Engineer: The target is a YhcH/YjgK/YiaL family protein from Bacteroidota: MVIDKIENYRLYSKLTKRLAKGFEFITETDLVTIESGKHQIDNDDVFAIVQEYDTKEEKDCVLEGHHKYIDIQYVIQGVELMGFTPLTNQLVVEENLEKDYTFYNGETSMLRVEEGMFTIFFPEDLHRPSVKAGEISKVKKVVVKVKI

The starting nanobody, numbered sequentially, is: EVQLVESGGGLVQPGGSLRLSCAASGRTLSYYAFAWFRQAPGQEREFVAGISWSNGSTLYADSVRGRFTNSRDNSKNTLYLQMNSLRAEDTAVYYCAAVPSRLFDPAVILDFIDYWGQGTLVTVSS

Backbone model:
């Protein structure tokens, strides 16, 4: 798991060519004005999901993981907490291998992710995003899905 | 796993009303948001209304806002779509659908639907 400010992205973009494409999209696109929705970067190998939403109470957010894709989650505007825990022996609640998600029960450590910061969640990085940071507030976020 | 069964479709005159029901089952309903989609002949499925299972937050397509009301009854695991002031253009097969709750956003929701119901036909005709 990575949490860092966008200025340090080059340290992580060297890990794979597809991660580099993901960070290129984040750093070279006008994210403030980008439309919400799905954006292709490199077919199904690298794509972005842009969303605007209100943060939620922790109890209304789910703990999830992905087997086939790495998440780069970049906060364009606003702030949220993202729960994190490594995959160990958590109870699997549901798994959809075709859609590439698994739901878990488990405790998490909360990460404060502010505007201009990103997280990287690898397949064994369980995460609970979109949790309110103090008050419920609006967030604009891009999630770049990077195929392993 | 989530299963969805729609009912309540039928023939109605313009200006009339119908209430659609979606019986939801499964152990994991709280991990999902739920939506109504519709598909007219020769058209793609379009978002109509959505509701979060956990907190009851609702979303509506502009074409139905003020005429349709989305609701849920968690004690019966049932979702409802109250359709008022029906028009000929509302004629479609209506589908109940489930999406992971974090993707409850009209901009992306159709791309990420995990479960669909079988659909129920609504015909608005004089």
């Amino acid at each position: 798991m990575v949490i860092d400010k966008i200025e340090n992205y080059r340290l992580y973009s060297k890990l794979t060519k597809r991660l580099a494409k993901g960070f290129e999209f984040i750093t070279e696109t006008d994210l403030v004005t980008i439309e919400s929705g799905k954006h292709q970067i490199d077919n199904d190998d690298v794509f972005a999901i842009v969303q605007e939403y209100d943060t939620k109470e922790e109890k209304d957010c789910v703990l999830e993981g992905h087997h086939k894709y790495i998440d780069i989650q970049y906060v364009i505007q606003g702030v949220e907490l993202m729960g994190f825990t490594p995959l160990t022996n958590q109870l699997v609640v549901e798994e959809n291998l075709e859609k590439d998600y698994t739901f878990y029960n488990g405790e998490t450590s909360m990460l404060r992710v502010e505007e201009g910061m990103f997280t990287i969640f690898f397949p064994e990085d369980l995460h609970r995003p979109s949790v309110k940071a103090g008050e419920i507030s609006k967030v604009k976020k891009v999630v770049v899905k990077v195929k392993i | 796993e989530v299963q969805l069964v729609e009912s309540g479709g039928g023939l109605v005159q313009p200006g009339g009303s119908l209430r659609l029901s979606c019986a939801a089952s499964g152990r994991t309903l709280s991990y999902y948001a739920f939506a109504w989609f519709r598909q007219a002949p020769g058209q793609e499925r379009e978002f109509v209304a959505g509701i979060s299972w956990s907190n009851g937050s609702t979303l509506y397509a502009d074409s139905v806002r003020g005429r349709f009301t989305n609701s849920r009854d968690n004690s019966k695991n049932t979702l409802y779509l109250q359709m008022n002031s029906l028009r000929a253009e509302d004629t479609a097969v209506y589908y109940c659908a489930a999406v992971p709750s974090r993707l409850f956003d009209p901009a992306v929701i159709l791309d990420f639907i995990d479960y669909w119901g079988q659909g129920t036909l609504v015909t608005v005709s004089s």

Analyst: All structures and binding effects here come from computation rather than measurement.

Engineer: Does mutating the binder's tyrosine 31 to glycine and serine 54 to histidine favour binding or disfavour it?

Analyst: It strongly disfavours predicted binding. Tyr31, in CDR1, rests against target Val62, Val93 and Phe103 and hydrogen-bonds to Asn105, while CDR2's Ser54 only grazes target Asp60. Losing the ring is the likelier cause, but this candidate cannot be placed reliably.

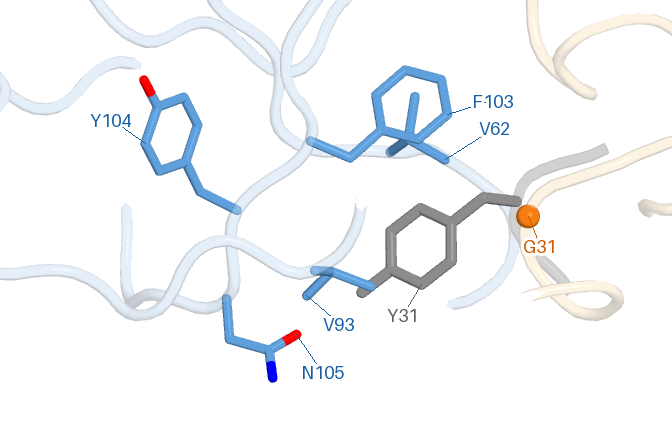
Tyrosine 31 to glycine, with the old side chain gray, the new residue orange, and target residues including Val62, Val93 and Phe103 blue. Here and below, any dashes link polar atoms that lie close in one sampled model; only those that persist from model to model count as bonds in the text.

Engineer: How do tyrosine 31 to tryptophan, leucine 103 to methionine and aspartate 114 to glutamate change binding?

Analyst: They are predicted to erode it severely. In CDR3, Leu103 brushes target Gln51, and Asp114 hydrogen-bonds to target Tyr101. Larger residues at 31 and 114 may fit poorly, though no trustworthy pose emerges.

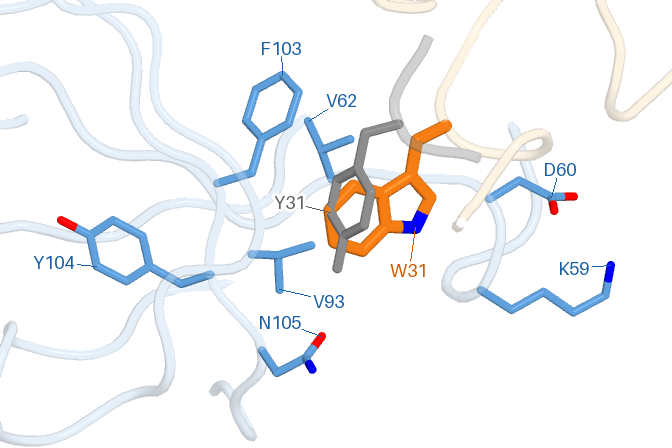
Tyrosine 31 to tryptophan, near target Val62, Val93 and Phe103.

Engineer: Suppose I claim alanine 107 to tyrosine makes a better binder. Agree or disagree?

Analyst: Disagree; predicted binding is worse. This CDR3 alanine sits against target Ser36, perhaps leaving no room for a ring. The new contacts are uncertain.

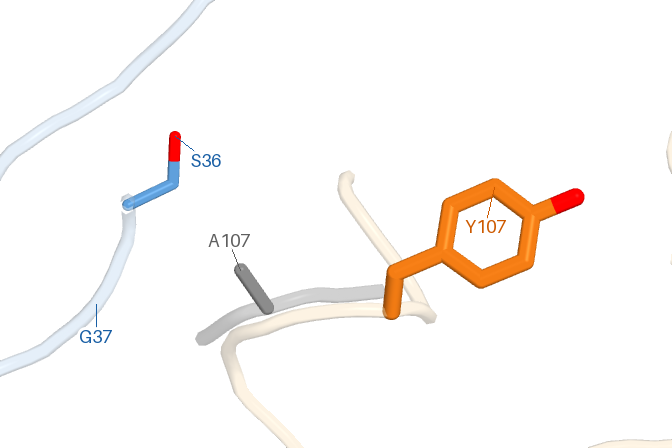
Alanine 107 to tyrosine, beside target Ser36 and Gly37.

Engineer: Does threonine 28 to valine favour binding or disfavour it?

Analyst: Neither, the prediction suggests, so the template stays. Lacking a hydroxyl, this CDR1 valine keeps contact with target Val93 but loses the hydrogen bond and packing with Glu94. Those contacts seem dispensable here.

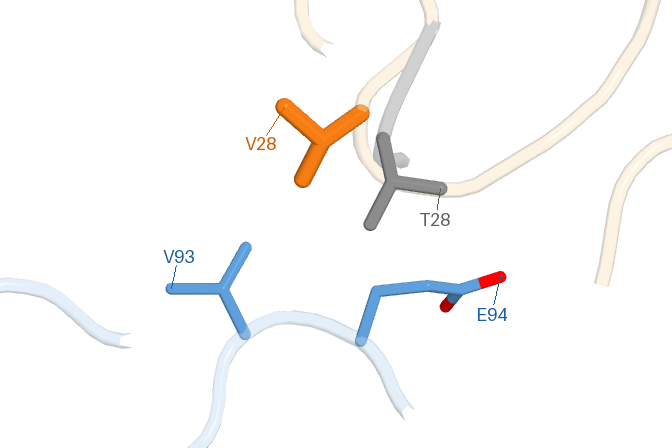
Threonine 28 to valine, beside target Val93 and Glu94.

Engineer: Briefly, what do valine 99 to alanine and leucine 110 to glycine do?

Analyst: They greatly boost predicted binding, and both enter the template. Neither CDR3 position touches the target steadily, before or after. Elsewhere, binder Asp105 gains a hydrogen bond to target Glu52's backbone, and binder Asp114 a salt bridge with target Lys99. Smaller residues may let the loop settle better.

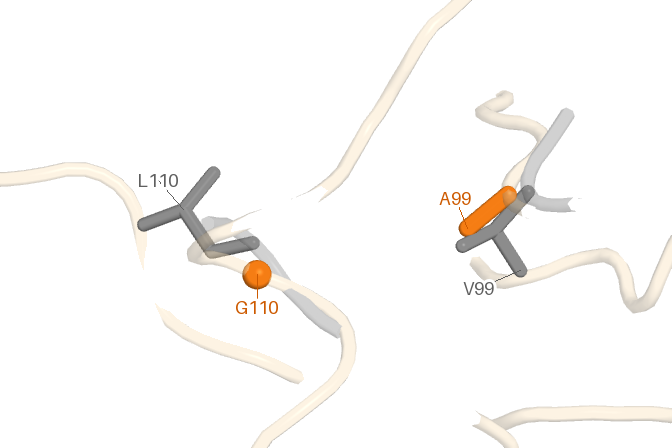
Valine 99 to alanine and leucine 110 to glycine, with no target residue close enough to draw.

Engineer: Tyrosine 31 to histidine, alanine 33 to serine and leucine 103 to proline beat that template. Agreed?

Analyst: No; modelled binding is far worse, with no dependable pose. Ala33 has no steady target contact, and Leu103 only skims target Gln51. Histidine may not reproduce Tyr31's packing, and proline could distort CDR3.

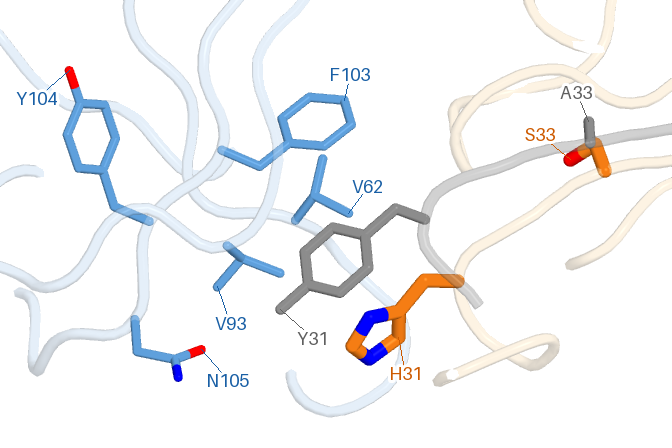
Tyrosine 31 to histidine and alanine 33 to serine, with target Val62, Val93 and Phe103.

Engineer: Do tyrosine 32 to arginine, serine 54 to asparagine and asparagine 55 to arginine help or hurt?

Analyst: They hurt predicted binding badly. In CDR1, Arg32 forms a salt bridge with target Glu94 and still hydrogen-bonds to Tyr101, but loses the ring's packing against Glu94 and Phe103. Both CDR2 positions loosen from target Asp60, with Arg55 meeting target Lys56 instead. The charge pair apparently cannot replace the lost packing.

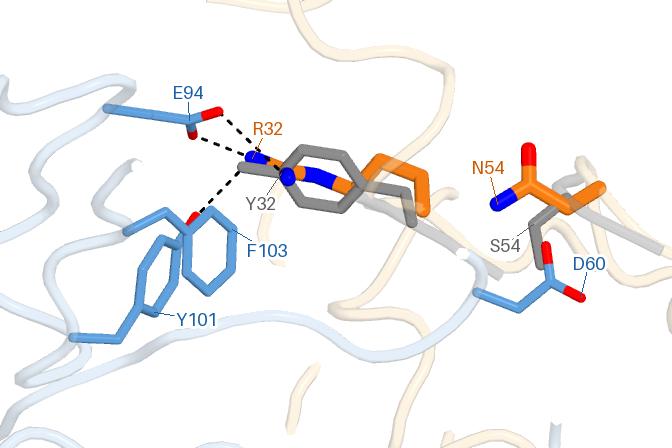
Tyrosine 32 to arginine and serine 54 to asparagine, with target Asp60, Glu94, Tyr101 and Phe103.

Engineer: How does binding respond to serine 52 to leucine, arginine 102 to serine and alanine 107 to asparagine?

Analyst: It is predicted to improve, and all three carry forward. CDR3's Ser102 keeps the backbone hydrogen bond to target Gln51 and replaces the Glu64 salt bridge with a hydrogen bond. Removing a positive charge near target Lys145 may relieve repulsion. Leu52 grazes target Lys56, Asn107 retains packing against target Ser36, and binder Asp105 gains a hydrogen bond to that serine. No single mutation can take the credit.

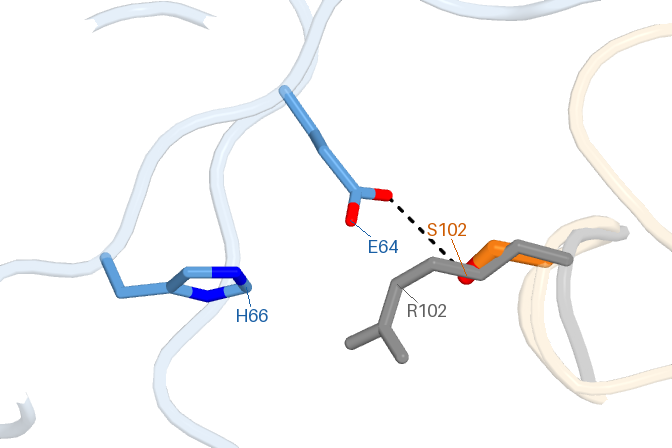
Arginine 102 to serine, near target Glu64 and His66.

Engineer: Serine 30 to aspartate, leucine 103 to valine and aspartate 105 to tyrosine make a better binder. Agree?

Analyst: Disagree; it is expected to bind far worse, and its placement is unresolved. In the template, Ser30 brushes target Val62, Leu103 leans on target Ile49, and Asp105 hydrogen-bonds to target Ser36 and Glu52's backbone. Tyrosine may disrupt those bonds, and valine may fall short of Ile49.

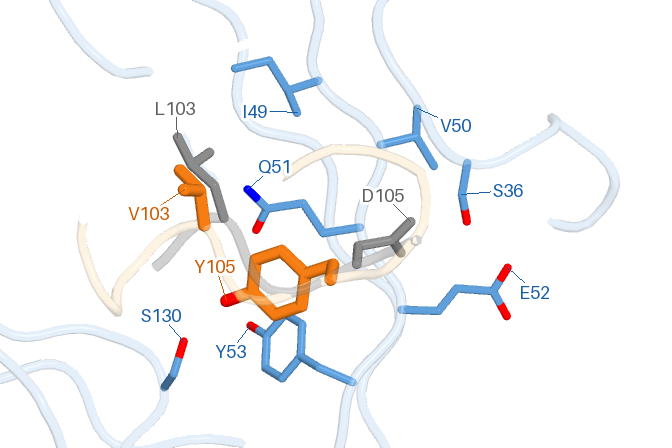
Aspartate 105 to tyrosine and leucine 103 to valine, with target Ser36, Ile49, Gln51 and Glu52.

Engineer: Does aspartate 114 to alanine favour binding or disfavour it?

Analyst: It favours predicted binding and joins the template. Alanine still packs against target Tyr101, giving up the hydrogen bond to it and the Lys99 salt bridge. Binder Tyr32 gains packing with target Tyr101, and binder Asp111 with target Lys38. Perhaps the carboxylate's bonds do not repay the cost of shedding its water.

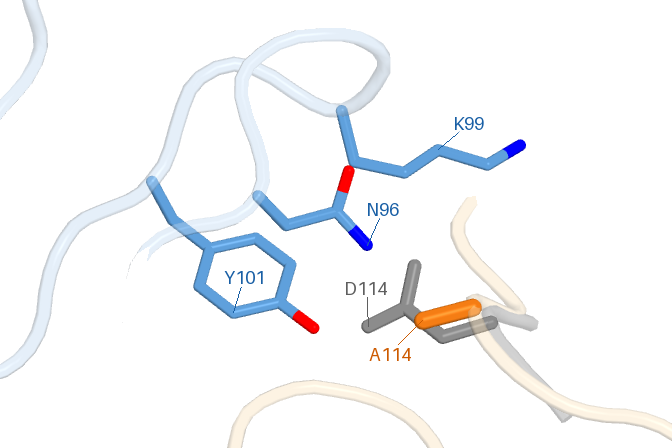
Aspartate 114 to alanine, near target Asn96, Lys99 and Tyr101.

Engineer: Explain the effect of tyrosine 32 to arginine with serine 102 to valine.

Analyst: Computed binding drops sharply. Arg32 again trades aromatic packing for a salt bridge with target Glu94. Val102 keeps the backbone bond to target Gln51 but has no hydroxyl for Glu64. Either loss could contribute.

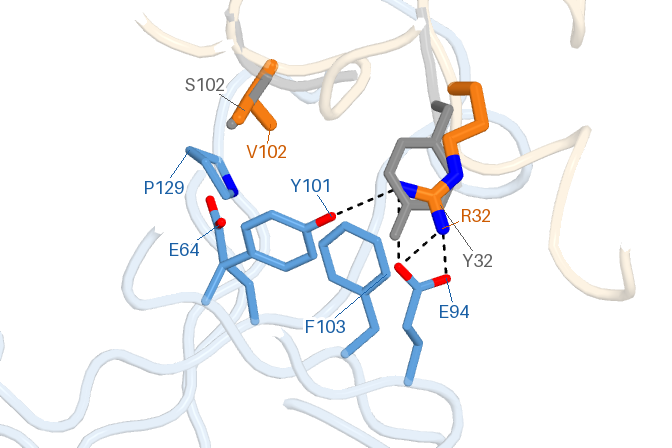
Tyrosine 32 to arginine and serine 102 to valine, with target Glu64, Glu94, Tyr101 and Phe103.

Engineer: Would you agree that leucine 103 to phenylalanine with aspartate 105 to alanine beats the template?

Analyst: No, predicted binding is weaker. The binder's new Phe103 packs more fully against target Ile49, but Ala105 loses the packing with target Gln51 and the bond to Glu52's backbone. The pose also shifts, rearranging CDR1's contacts, so the cause may not be purely local.

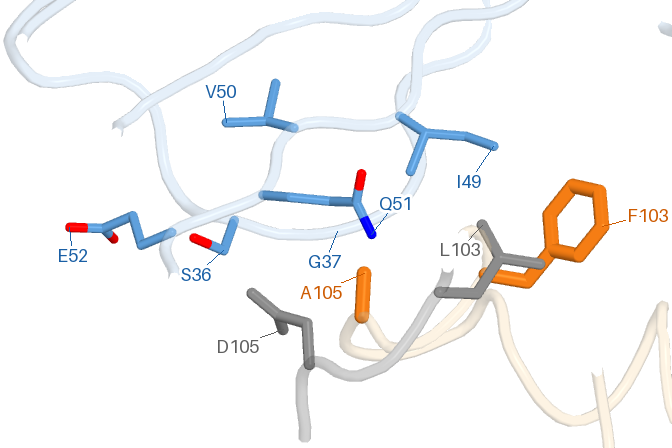
Aspartate 105 to alanine and leucine 103 to phenylalanine, with target Ile49, Gln51 and Glu52.

Engineer: Is tyrosine 32 to serine favourable or unfavourable?

Analyst: Very unfavourable, by prediction. Tyr32 hydrogen-bonds to target Glu94 and Tyr101 and packs against both and Phe103. Serine makes no steady contact, presumably because its hydroxyl cannot reach. This lone mutation isolates the tyrosine's importance.

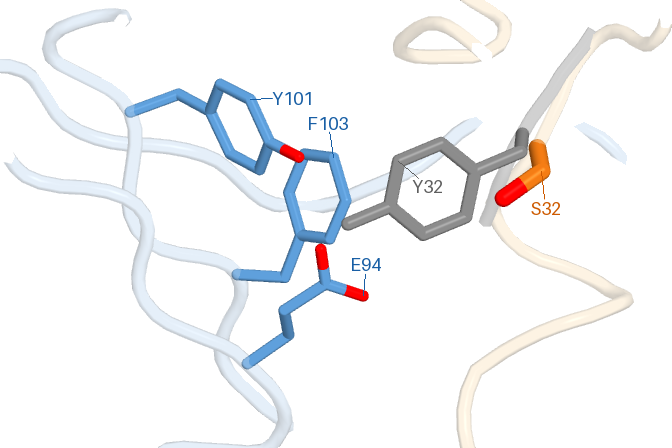
Tyrosine 32 to serine, with target Glu94, Tyr101 and Phe103.

Engineer: What do asparagine 55 to threonine, asparagine 107 to glutamate and tyrosine 115 to leucine do?

Analyst: They erode modelled binding. Thr55 still meets target Asp60, but Glu107 loses the hydrogen bond Asn107 now makes to target Ser36, and CDR3's Leu115 loses tyrosine's bond to target Glu94. Neither replacement side chain normally donates hydrogen bonds, which may matter.

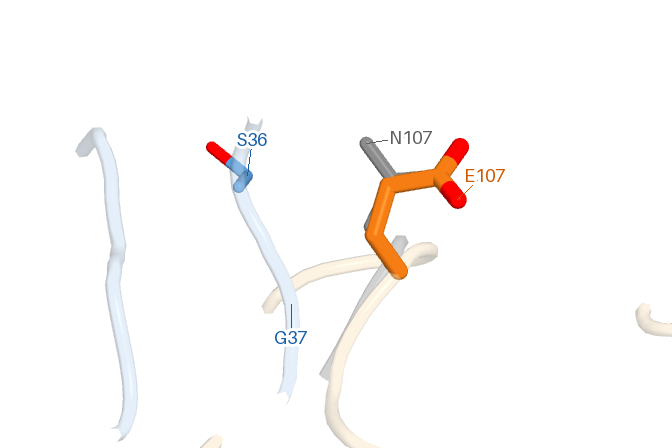
Asparagine 107 to glutamate, beside target Ser36 and Gly37.

Engineer: Tyrosine 31 to phenylalanine with asparagine 55 to phenylalanine binds better. Agree or disagree?

Analyst: Disagree; it is predicted to bind worse. Phe31 preserves the ring's packing but cannot hydrogen-bond to target Asn105. Phe55 stays against target Asp60, while binder Ser54 loses that contact. Tyr31's hydroxyl may contribute, though the paired mutation prevents certainty.

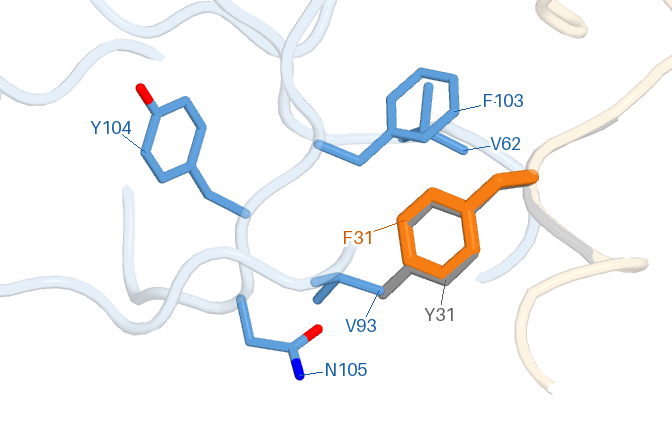
Tyrosine 31 to phenylalanine, with target Val62, Val93, Phe103 and Asn105.

Engineer: Does serine 102 to threonine favour binding or disfavour it?

Analyst: Neither, it seems: predicted binding is about equal, so serine stays. Threonine preserves the hydrogen bonds to target Gln51 and Glu64, and its added packing against Glu64 brings no evident benefit.

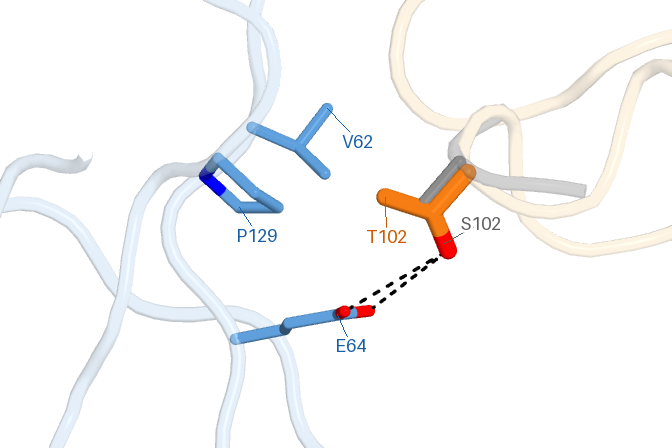
Serine 102 to threonine, near target Val62, Glu64 and Pro129.

Engineer: Which candidate is best overall?

Analyst: The one combining serine 52 to leucine, valine 99 to alanine, arginine 102 to serine, alanine 107 to asparagine, leucine 110 to glycine and aspartate 114 to alanine. Its interface is confidently modelled, and its predicted binding is far better than the start's: EVQLVESGGGLVQPGGSLRLSCAASGRTLSYYAFAWFRQAPGQEREFVAGILWSNGSTLYADSVRGRFTNSRDNSKNTLYLQMNSLRAEDTAVYYCAAAPSSLFDPNVIGDFIAYWGQGTLVTVSS

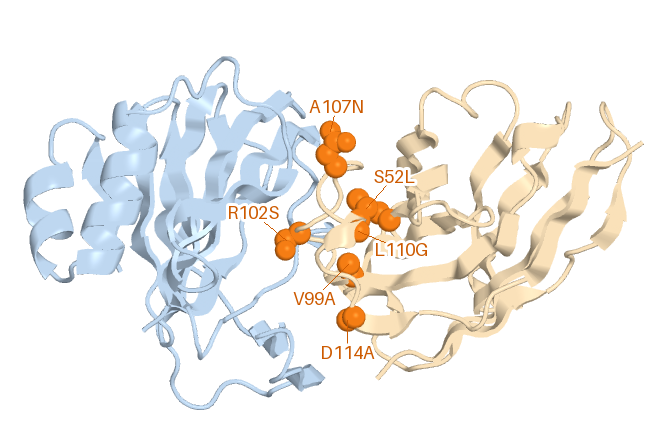
The final complex, with the target pale blue, the binder pale orange and the mutated side chains as orange spheres.

Engineer: What does this target want from a binder?

Analyst: The predictions favour two CDR1 tyrosines, offering both rings and hydroxyls: Tyr31 against target Val62, Val93, Phe103 and Asn105, and, most clearly, Tyr32 against target Glu94, Tyr101 and Phe103.

In CDR3, they favour a small hydroxyl residue at 102 facing target Glu64, and alanine over aspartate at 114 against target Tyr101. Grouped mutations also support small residues at binder 99 and 110, Asp105 for target Glu52's backbone, and Asn107 for target Ser36. The predictions argue against replacing either CDR1 tyrosine, putting a bulky ring at 107, or sacrificing aromatic packing for a salt bridge.